Binder design notes: single and combined replacements on a minibinder for a Vibrio N-acetyltransferase domain protein

The target is an N-acetyltransferase domain-containing protein from Vibrio, and the binder is a minibinder of 67 residues.

Target sequence: MPASSHSYLFSLHSVLKSSRYEEQLVALFQQEWSDFTHESLNMANTPEAIVVERNNEVVAGIAFTRYPAPDDPNVQALWLNAVYVKSKYRGLGLARRLVLAAIQEAYKISEPALYAYTNVGGMYEKLSWEKVAKEEENEVGHSVYRYKLDAMPSSVP

Starting binder sequence: MFTEKDIEDLKEFVKRKDPRFRLDVYKEGVKIVLRLFDENGREVYYLKVLPVPKGMLLHWIDVVIRR

Folding the sequences together gives this model.
Amino acid sequence: MPASSHSYLFSLHSVLKSSRYEEQLVALFQQEWSDFTHESLNMANTPEAIVVERNNEVVAGIAFTRYPAPDDPNVQALWLNAVYVKSKYRGLGLARRLVLAAIQEAYKISEPALYAYTNVGGMYEKLSWEKVAKEEENEVGHSVYRYKLDAMPSSVP
Amino acid sequence: MFTEKDIEDLKEFVKRKDPRFRLDVYKEGVKIVLRLFDENGREVYYLKVLPVPKGMLLHWIDVVIRR
């Protein structure tokens, strides 16, 4: 069966502050980014983080933050702060589901664009994100990607 | 973790990119403070953020210098 046949095994949840999802998500992100904090997860004027759960276990998550826009450093923009999937659950389309859900959350707050800084740009390109800045010599493989939210999505979930 | 090596790398990047600029980077509590000055000593960029990947800091510095 296609990737859609596995979707019923995983559920997406917005992360409420001080919930068991928050604790698990911070711990999950700290496996990759040791200085990730609860404050990193709960930035002002950002959507709630989103987790993928399986059998009461957080197996993946995505979080937002506010940083300067890549083309105008005097403007605060909405960014994906972190996207992480536990290794045993990779290859199942969970990061794609999380990014798509994040786009919907950014749309709900009328954000003009959503940004990401990533070394896995292929996934973002397949989701119609555009590369905003040329590759920098000092950080090979990482690029800034943008998803414009100018038009209302024509389809629902 | 943001380290003294990361600070050195950021300063070297600025020097290599355009030596007319000077970068001052330090920690205030858990946050990183970044200050960029032009050749006349004018502060042209200020950023105070929670820990963030060094590559993102490099990107923003590069954008400001190119302006």

Every structure, contact and ranking described here was computed by a structural model; these effects are likely, but none has been verified by experiment.

The first variant carried R66M. Arg66 sat near the end of the binder's second helix and had no steady contact with the target, although the target's acidic Glu136 lay in the same region. The variant ranked about level with the running best, so the starting design was kept. Met66 made no steady contact either. Elsewhere, the backbones of Met56 and Leu57 gained hydrogen bonds to the target's Tyr67, while the binder's Tyr45 lost its contact with Pro73. Exchanging one side chain without a partner for another plausibly changed little.

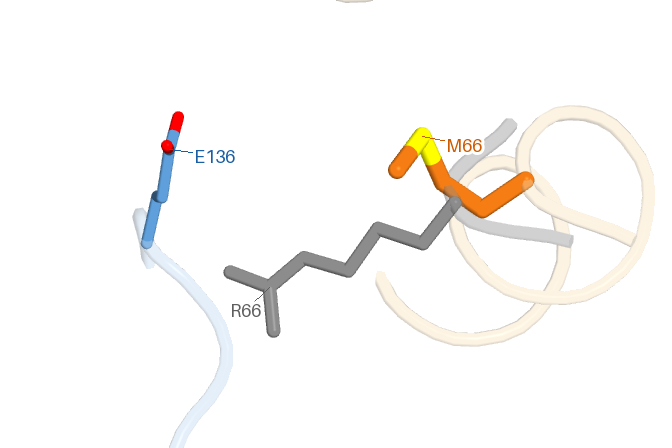
Close-up of R66M, with the old side chain in gray, the new one in orange and the target's Glu136 in blue. The close-ups each come from a single predicted structure, whose polar contacts are dashed; some don't hold up in repeat predictions, and the text doesn't count them.

The next variant combined F13L + L50N + V52F. Phe13, in the first helix, had no steady target contact. Leu50, in the loop before the second helix, was only loosely near the target's Glu39, Ser40, Met43 and Tyr67, while Val52 in the same loop rested against Tyr67. The variant ranked lower and was set aside. The model did not settle on a trustworthy placement for it, so its new contacts cannot be read. One possible factor is that polar Asn50 suited the neighborhood of Met43 and Tyr67 less well than a greasy side chain, but the three replacements were not separated.

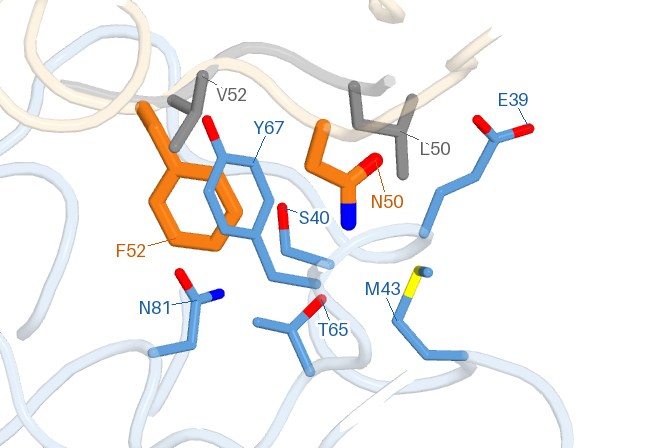
Close-up of L50N and V52F, with the target's Glu39, Ser40, Met43, Thr65, Tyr67 and Asn81.

R67K came next, at the binder's last residue. Arg67 formed a salt bridge with the target's Asp72. Predicted affinity was essentially unchanged, and the running best stayed as it was. Lys67 kept the positive charge but held no steady contact with the target. Since losing the salt bridge cost nothing noticeable, it probably contributed little to the prediction, as can happen with a charged pair at a flexible chain end.

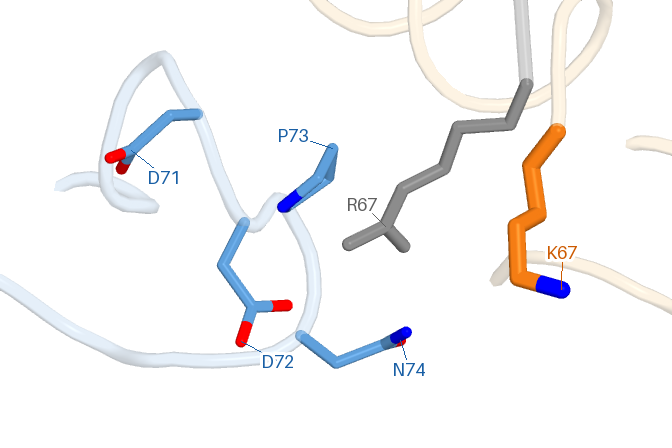
Close-up of R67K, with the target's Asp71, Asp72, Pro73 and Asn74.

The following variant was L58M, in the second helix. Leu58 had no steady contact with the target. This variant ranked higher and became the running best. Met58 now lay against the target's Asn138. Methionine is longer and more flexible than leucine, which may have let it reach a surface that leucine had missed.

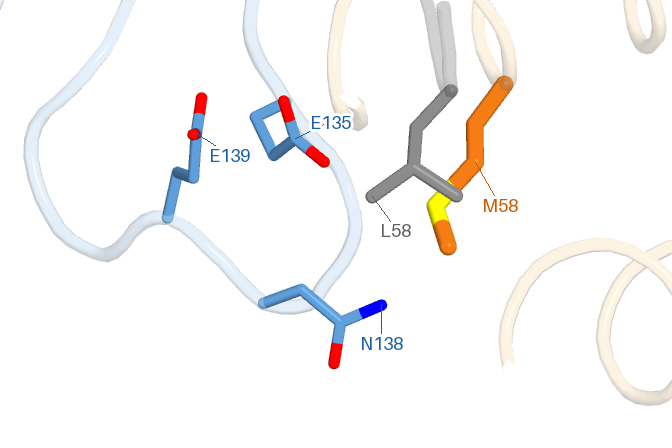
Close-up of L58M, with the target's Glu135, Asn138 and Glu139.

Three replacements were then made together: Y45H + G55L + D62E. Tyr45, in the third strand, touched the target's Pro73 and hydrogen-bonded to its backbone. Gly55, at the start of the second helix, was only loosely near Tyr117 and Glu139. Asp62, further along that helix, sat close to Glu136, a residue of like charge. Predicted affinity decreased, and the running best was retained. The binder also took up a different pose, in which His45 had no steady contact, Leu55 met the target's Phe36, and Glu62 hydrogen-bonded to Ser34. Glu62 kept the negative charge of Asp62, so it offered no remedy for the acidic surroundings of the earlier pose. Which replacement caused the shift cannot be told.

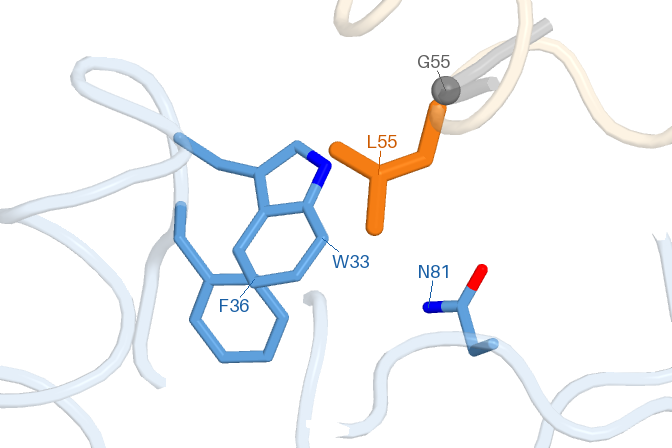
Close-up of G55L, with the old binder laid onto the new pose and the target's Trp33, Phe36 and Asn81.

The next variant carried L50P + V52P + G55A. In the running best, Leu50 touched the target's Glu39 and Met43, Val52 touched Tyr67, and Gly55 had only loose contact with Tyr117 and Glu139. The variant ranked higher, and all three replacements were carried forward. Pro50 kept Met43, let go of Glu39 and made a backbone hydrogen bond to Tyr67; Pro52 stayed against Tyr67; Ala55 reached Glu137 and Asn138. Proline limits backbone motion and alanine favors helix more than glycine does, so a better-ordered loop and helix start may have helped. The three were not tested apart.

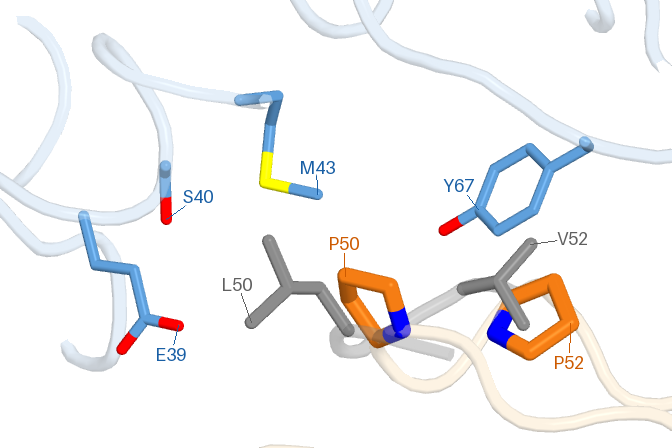
Close-up of L50P and V52P, with the target's Glu39, Ser40, Met43 and Tyr67.

Another combination followed: A55F + M56W + R67Q. Ala55 touched the target's Glu137 and Asn138. Met56, its neighbor in the second helix, lay among Tyr67, Trp79 and Tyr117. Arg67 was loosely near Asp72 and Asn74. The variant ranked lower, so the running best stood. Trp56 kept its three aromatic partners and added Val144 and a hydrogen bond to Asn138, yet Phe55 lost Asn138, and contacts made by Phe13, Pro51 and Met58 disappeared. Two large aromatic side chains side by side may have been too bulky for the surrounding fit, though Gln67 changed as well.

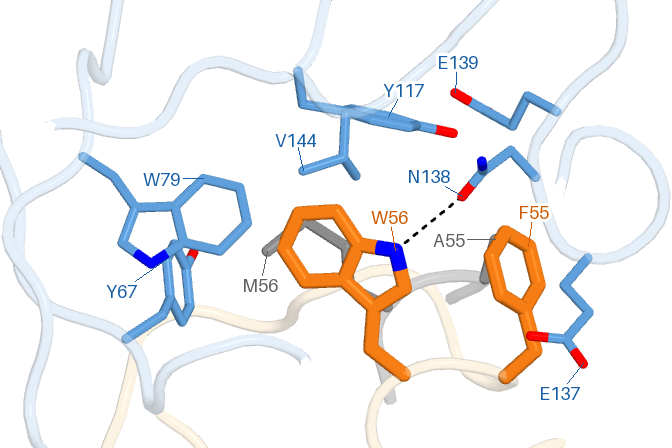
Close-up of A55F and M56W, with the target's Tyr67, Trp79, Tyr117, Glu137, Asn138, Glu139 and Val144.

The next three replacements were spread out: M1R + R16A + R67H. Met1, at the start of the chain, was loosely near the target's Asp35. Arg16, in the first helix, had no steady target contact, and Arg67 had only slight contact with Asp72 and Asn74. Predicted affinity decreased, and none of the three was kept. Arg1 stayed loosely near Ser34 and Asp35 without a firm salt bridge, Ala16 touched nothing, and His67 lost the slight contacts of Arg67. Met58 also lost Glu137. The contacts changed too little to explain the result.

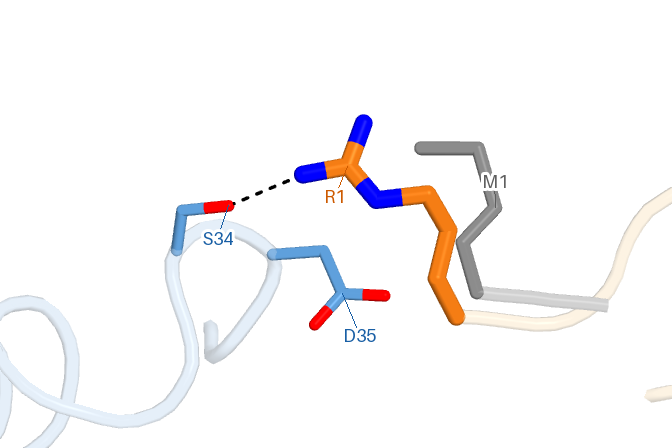
Close-up of M1R, with the target's Ser34 and Asp35.

V30H + F37Y + D62H were tried together next. Val30, in a loop, was loosely near the target's Glu39. Phe37, in the second strand, had no steady target contact. Asp62 sat beside Glu135, again a pairing of like charges. The variant ranked higher and became the running best. His30 now lay against Glu39, and His62 touched Glu135 and Glu136 and hydrogen-bonded to Glu135; Tyr37 still had no steady contact. Lys17, in the first helix, gained a salt bridge with Glu136. Removing a negative charge from an acidic patch is a reasonable explanation, but the credit cannot be divided among the three.

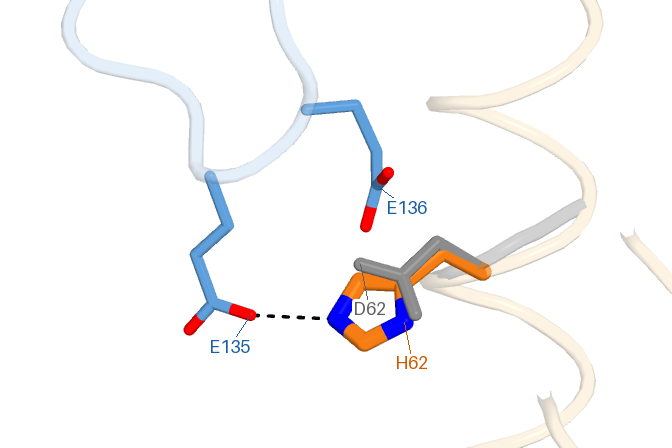
Close-up of D62H, with the target's Glu135 and Glu136.

The following variant was M56L. Met56 touched the target's Trp79, Tyr117, Lys134 and Val144. Predicted affinity increased, and Leu56 was carried forward. It held on to Trp79 and Tyr117 but gave up Lys134 and Val144, while Ala55 lost Asn138. The contact list therefore does not explain the gain. Leucine is less flexible than methionine, so it may have paid less to settle between the two aromatic residues.

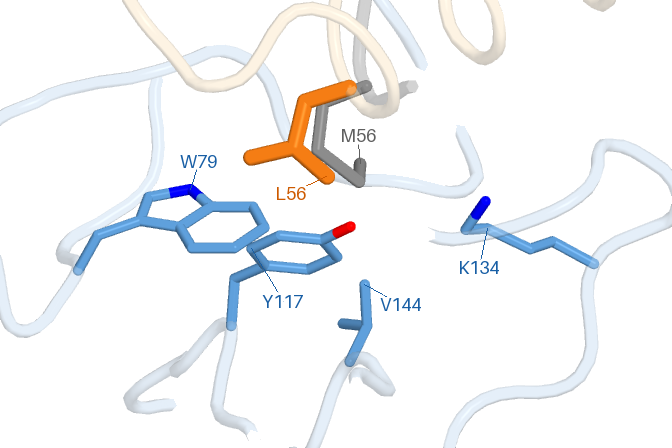
Close-up of M56L, with the target's Trp79, Tyr117, Lys134 and Val144.

H59F was next, one turn further along the second helix. His59 touched the target's Pro70 and Lys134, and its side chain hydrogen-bonded to the backbone of Pro70. The variant ranked far lower, and the running best was unchanged. Phe59 still met Pro70 and added Ala133, but it lost Lys134 and the hydrogen bond, and a salt bridge between the binder's Arg66 and Glu135 was lost too. Phenylalanine is aromatic like histidine but cannot hydrogen-bond through its side chain, which suggests that the polar contact mattered.

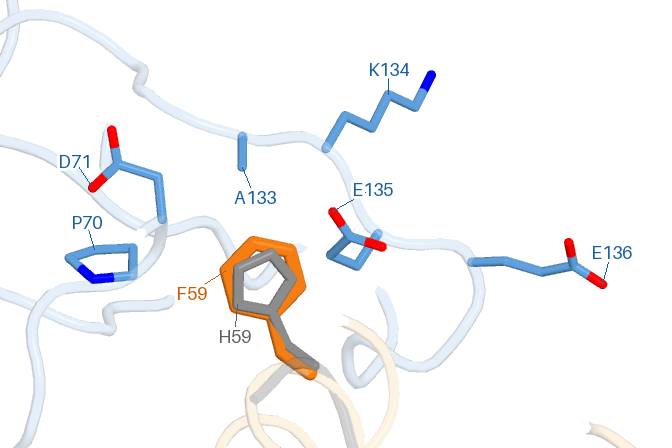
Close-up of H59F, with the target's Pro70, Asp71, Ala133, Lys134, Glu135 and Glu136.

Position 56 was then revisited with L56V. Leu56 lay against the target's Trp79 and Tyr117. Predicted affinity decreased greatly, and Leu56 was retained. The model found no placement reliable enough for the new contacts to be read. Valine is shorter than leucine and branches nearer the backbone, so it may have filled the space by the two aromatic residues poorly.

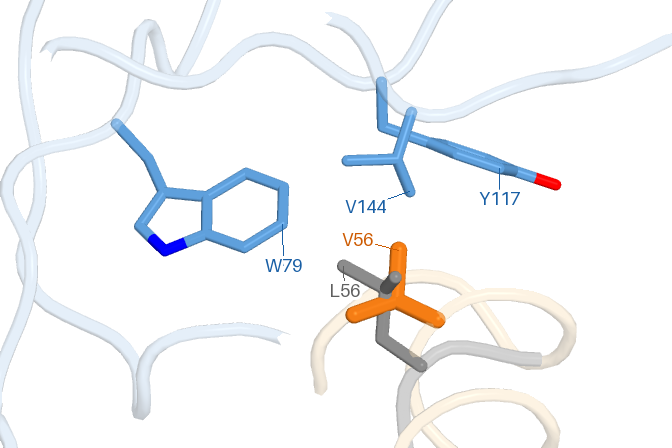
Close-up of L56V, with the target's Trp79, Tyr117 and Val144.

The next variant, V49Y, changed the third strand. Val49 rested against the target's Tyr67. The variant ranked lower and was not carried forward. Tyr49 touched Arg66, Tyr67 and Pro68, a broader set than valine had, but the binder's Leu47 lost its own contact with Pro68. The larger side chain probably crowded its neighbor, so that added contact came at the expense of contact already there.

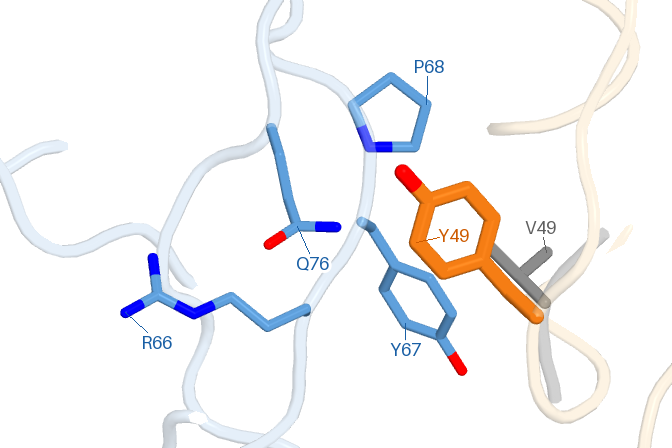
Close-up of V49Y, with the target's Arg66, Tyr67, Pro68 and Gln76.

H59V returned to the second helix. As before, His59 touched the target's Pro70 and Lys134 and hydrogen-bonded to the backbone of Pro70. Predicted affinity decreased, and His59 stayed. Val59 kept only Pro70. The contact between Phe13 and Glu136 was lost, as was the salt bridge between Arg66 and Glu135. Valine, like phenylalanine, has no side-chain group for a hydrogen bond, so the same explanation fits both variants.

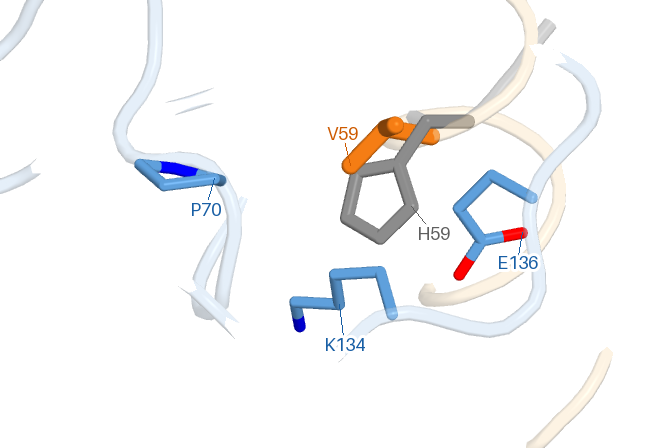
Close-up of H59V, with the target's Pro70, Lys134 and Glu136.

K31Y came next, in the second strand. Lys31 was only loosely near the target's Met43. The variant ranked about the same, and the running best was kept. Tyr31 did lie against Met43, as a larger aromatic side chain might, but this extra contact brought no clear predicted benefit.

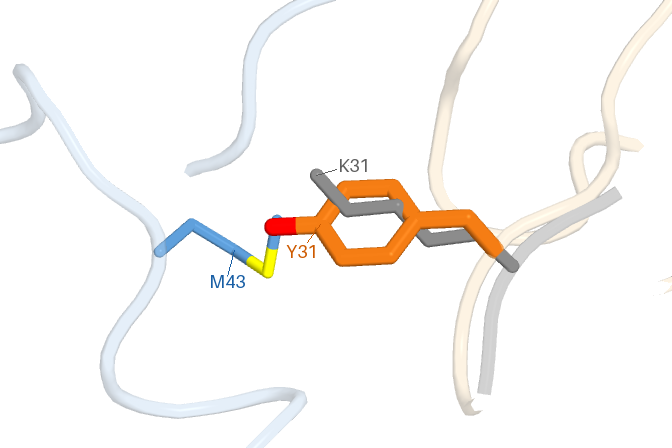
Close-up of K31Y, with the target's Met43.

The last variant was P50F, in the loop before the second helix. Pro50 touched the target's Met43 and made a backbone hydrogen bond to Tyr67. Predicted affinity held steady, and Pro50 remained. Phe50 kept both interactions and added Glu39 and Ser40, while His30 moved its contact from Glu39 to Thr37. The gain at one residue may have been offset by the change at the other.

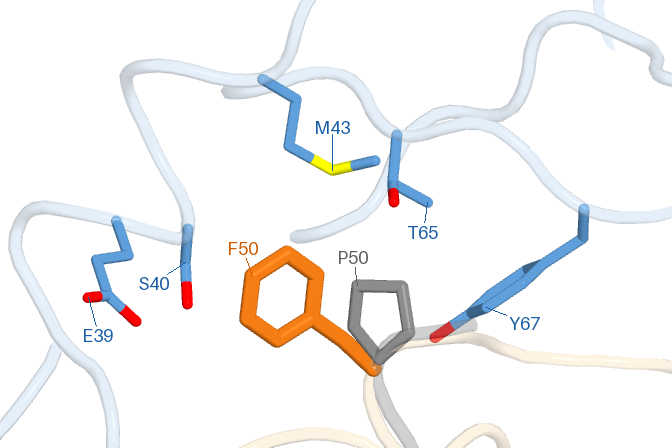
Close-up of P50F, with the target's Glu39, Ser40, Met43, Thr65 and Tyr67.

The overall best was therefore the variant completed by M56L. Relative to the start it carried V30H + F37Y + L50P + V52P + G55A + M56L + L58M + D62H. It ranked far higher than the starting design, and the model placed its interface with confidence.

Final binder sequence: MFTEKDIEDLKEFVKRKDPRFRLDVYKEGHKIVLRLYDENGREVYYLKVPPPPKALLMHWIHVVIRR

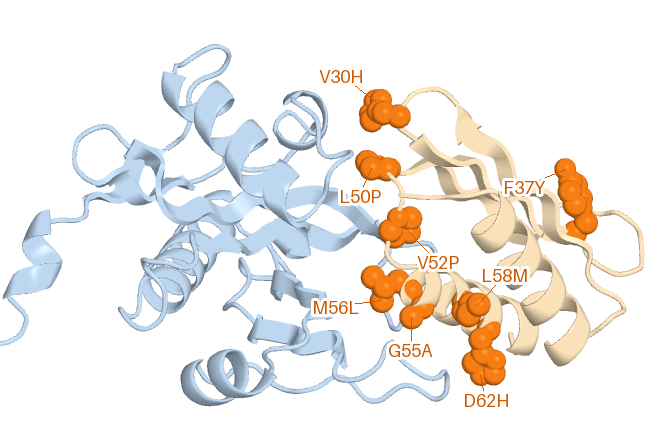
The whole final complex, with the target in pale blue, the binder in pale orange and the side chains that differ from the start as orange spheres.

Taken together, the predictions favor a binder whose second helix carries most of the interface. Position 56 wants a greasy side chain of leucine's size against the target's Trp79 and Tyr117: valine ranked far lower, methionine somewhat lower, and tryptophan did not help in the one combination that included it. Position 59 wants histidine, which touches Pro70 and hydrogen-bonds to its backbone; neither phenylalanine nor valine replaced it. Trp60 against Tyr67 and Pro68, and Val63 and Val64 against Pro73, recur in the interface but were never varied.

In the third strand, position 49 favors compact valine beside Tyr67, with Leu47 next to it on Pro68. Tyr45 holds Pro73, though its one replacement was tested only alongside others. In the loop, proline at 50 and 52 came with a gain shared with Ala55, and position 50 accepted phenylalanine equally well. Position 55 appears to prefer a small residue, but its larger replacements were never tested alone.

Around the target's Glu135 and Glu136, the predictions favor basic or hydrogen-bonding side chains, such as Lys17, His62 and Arg66, and give no support to acidic ones. The evidence is softer here: D62H came with two other replacements, and R66M was neutral in the starting design, where Arg66 had no steady partner. Position 58 favors methionine over leucine, while position 67 tolerates lysine in place of arginine.

What to avoid is bulk that displaces neighboring contacts, a side chain too short for the Trp79 and Tyr117 site, and the loss of the histidine hydrogen bond at 59. A longer list of contacts is not a goal in itself, since several variants gained contacts without ranking higher.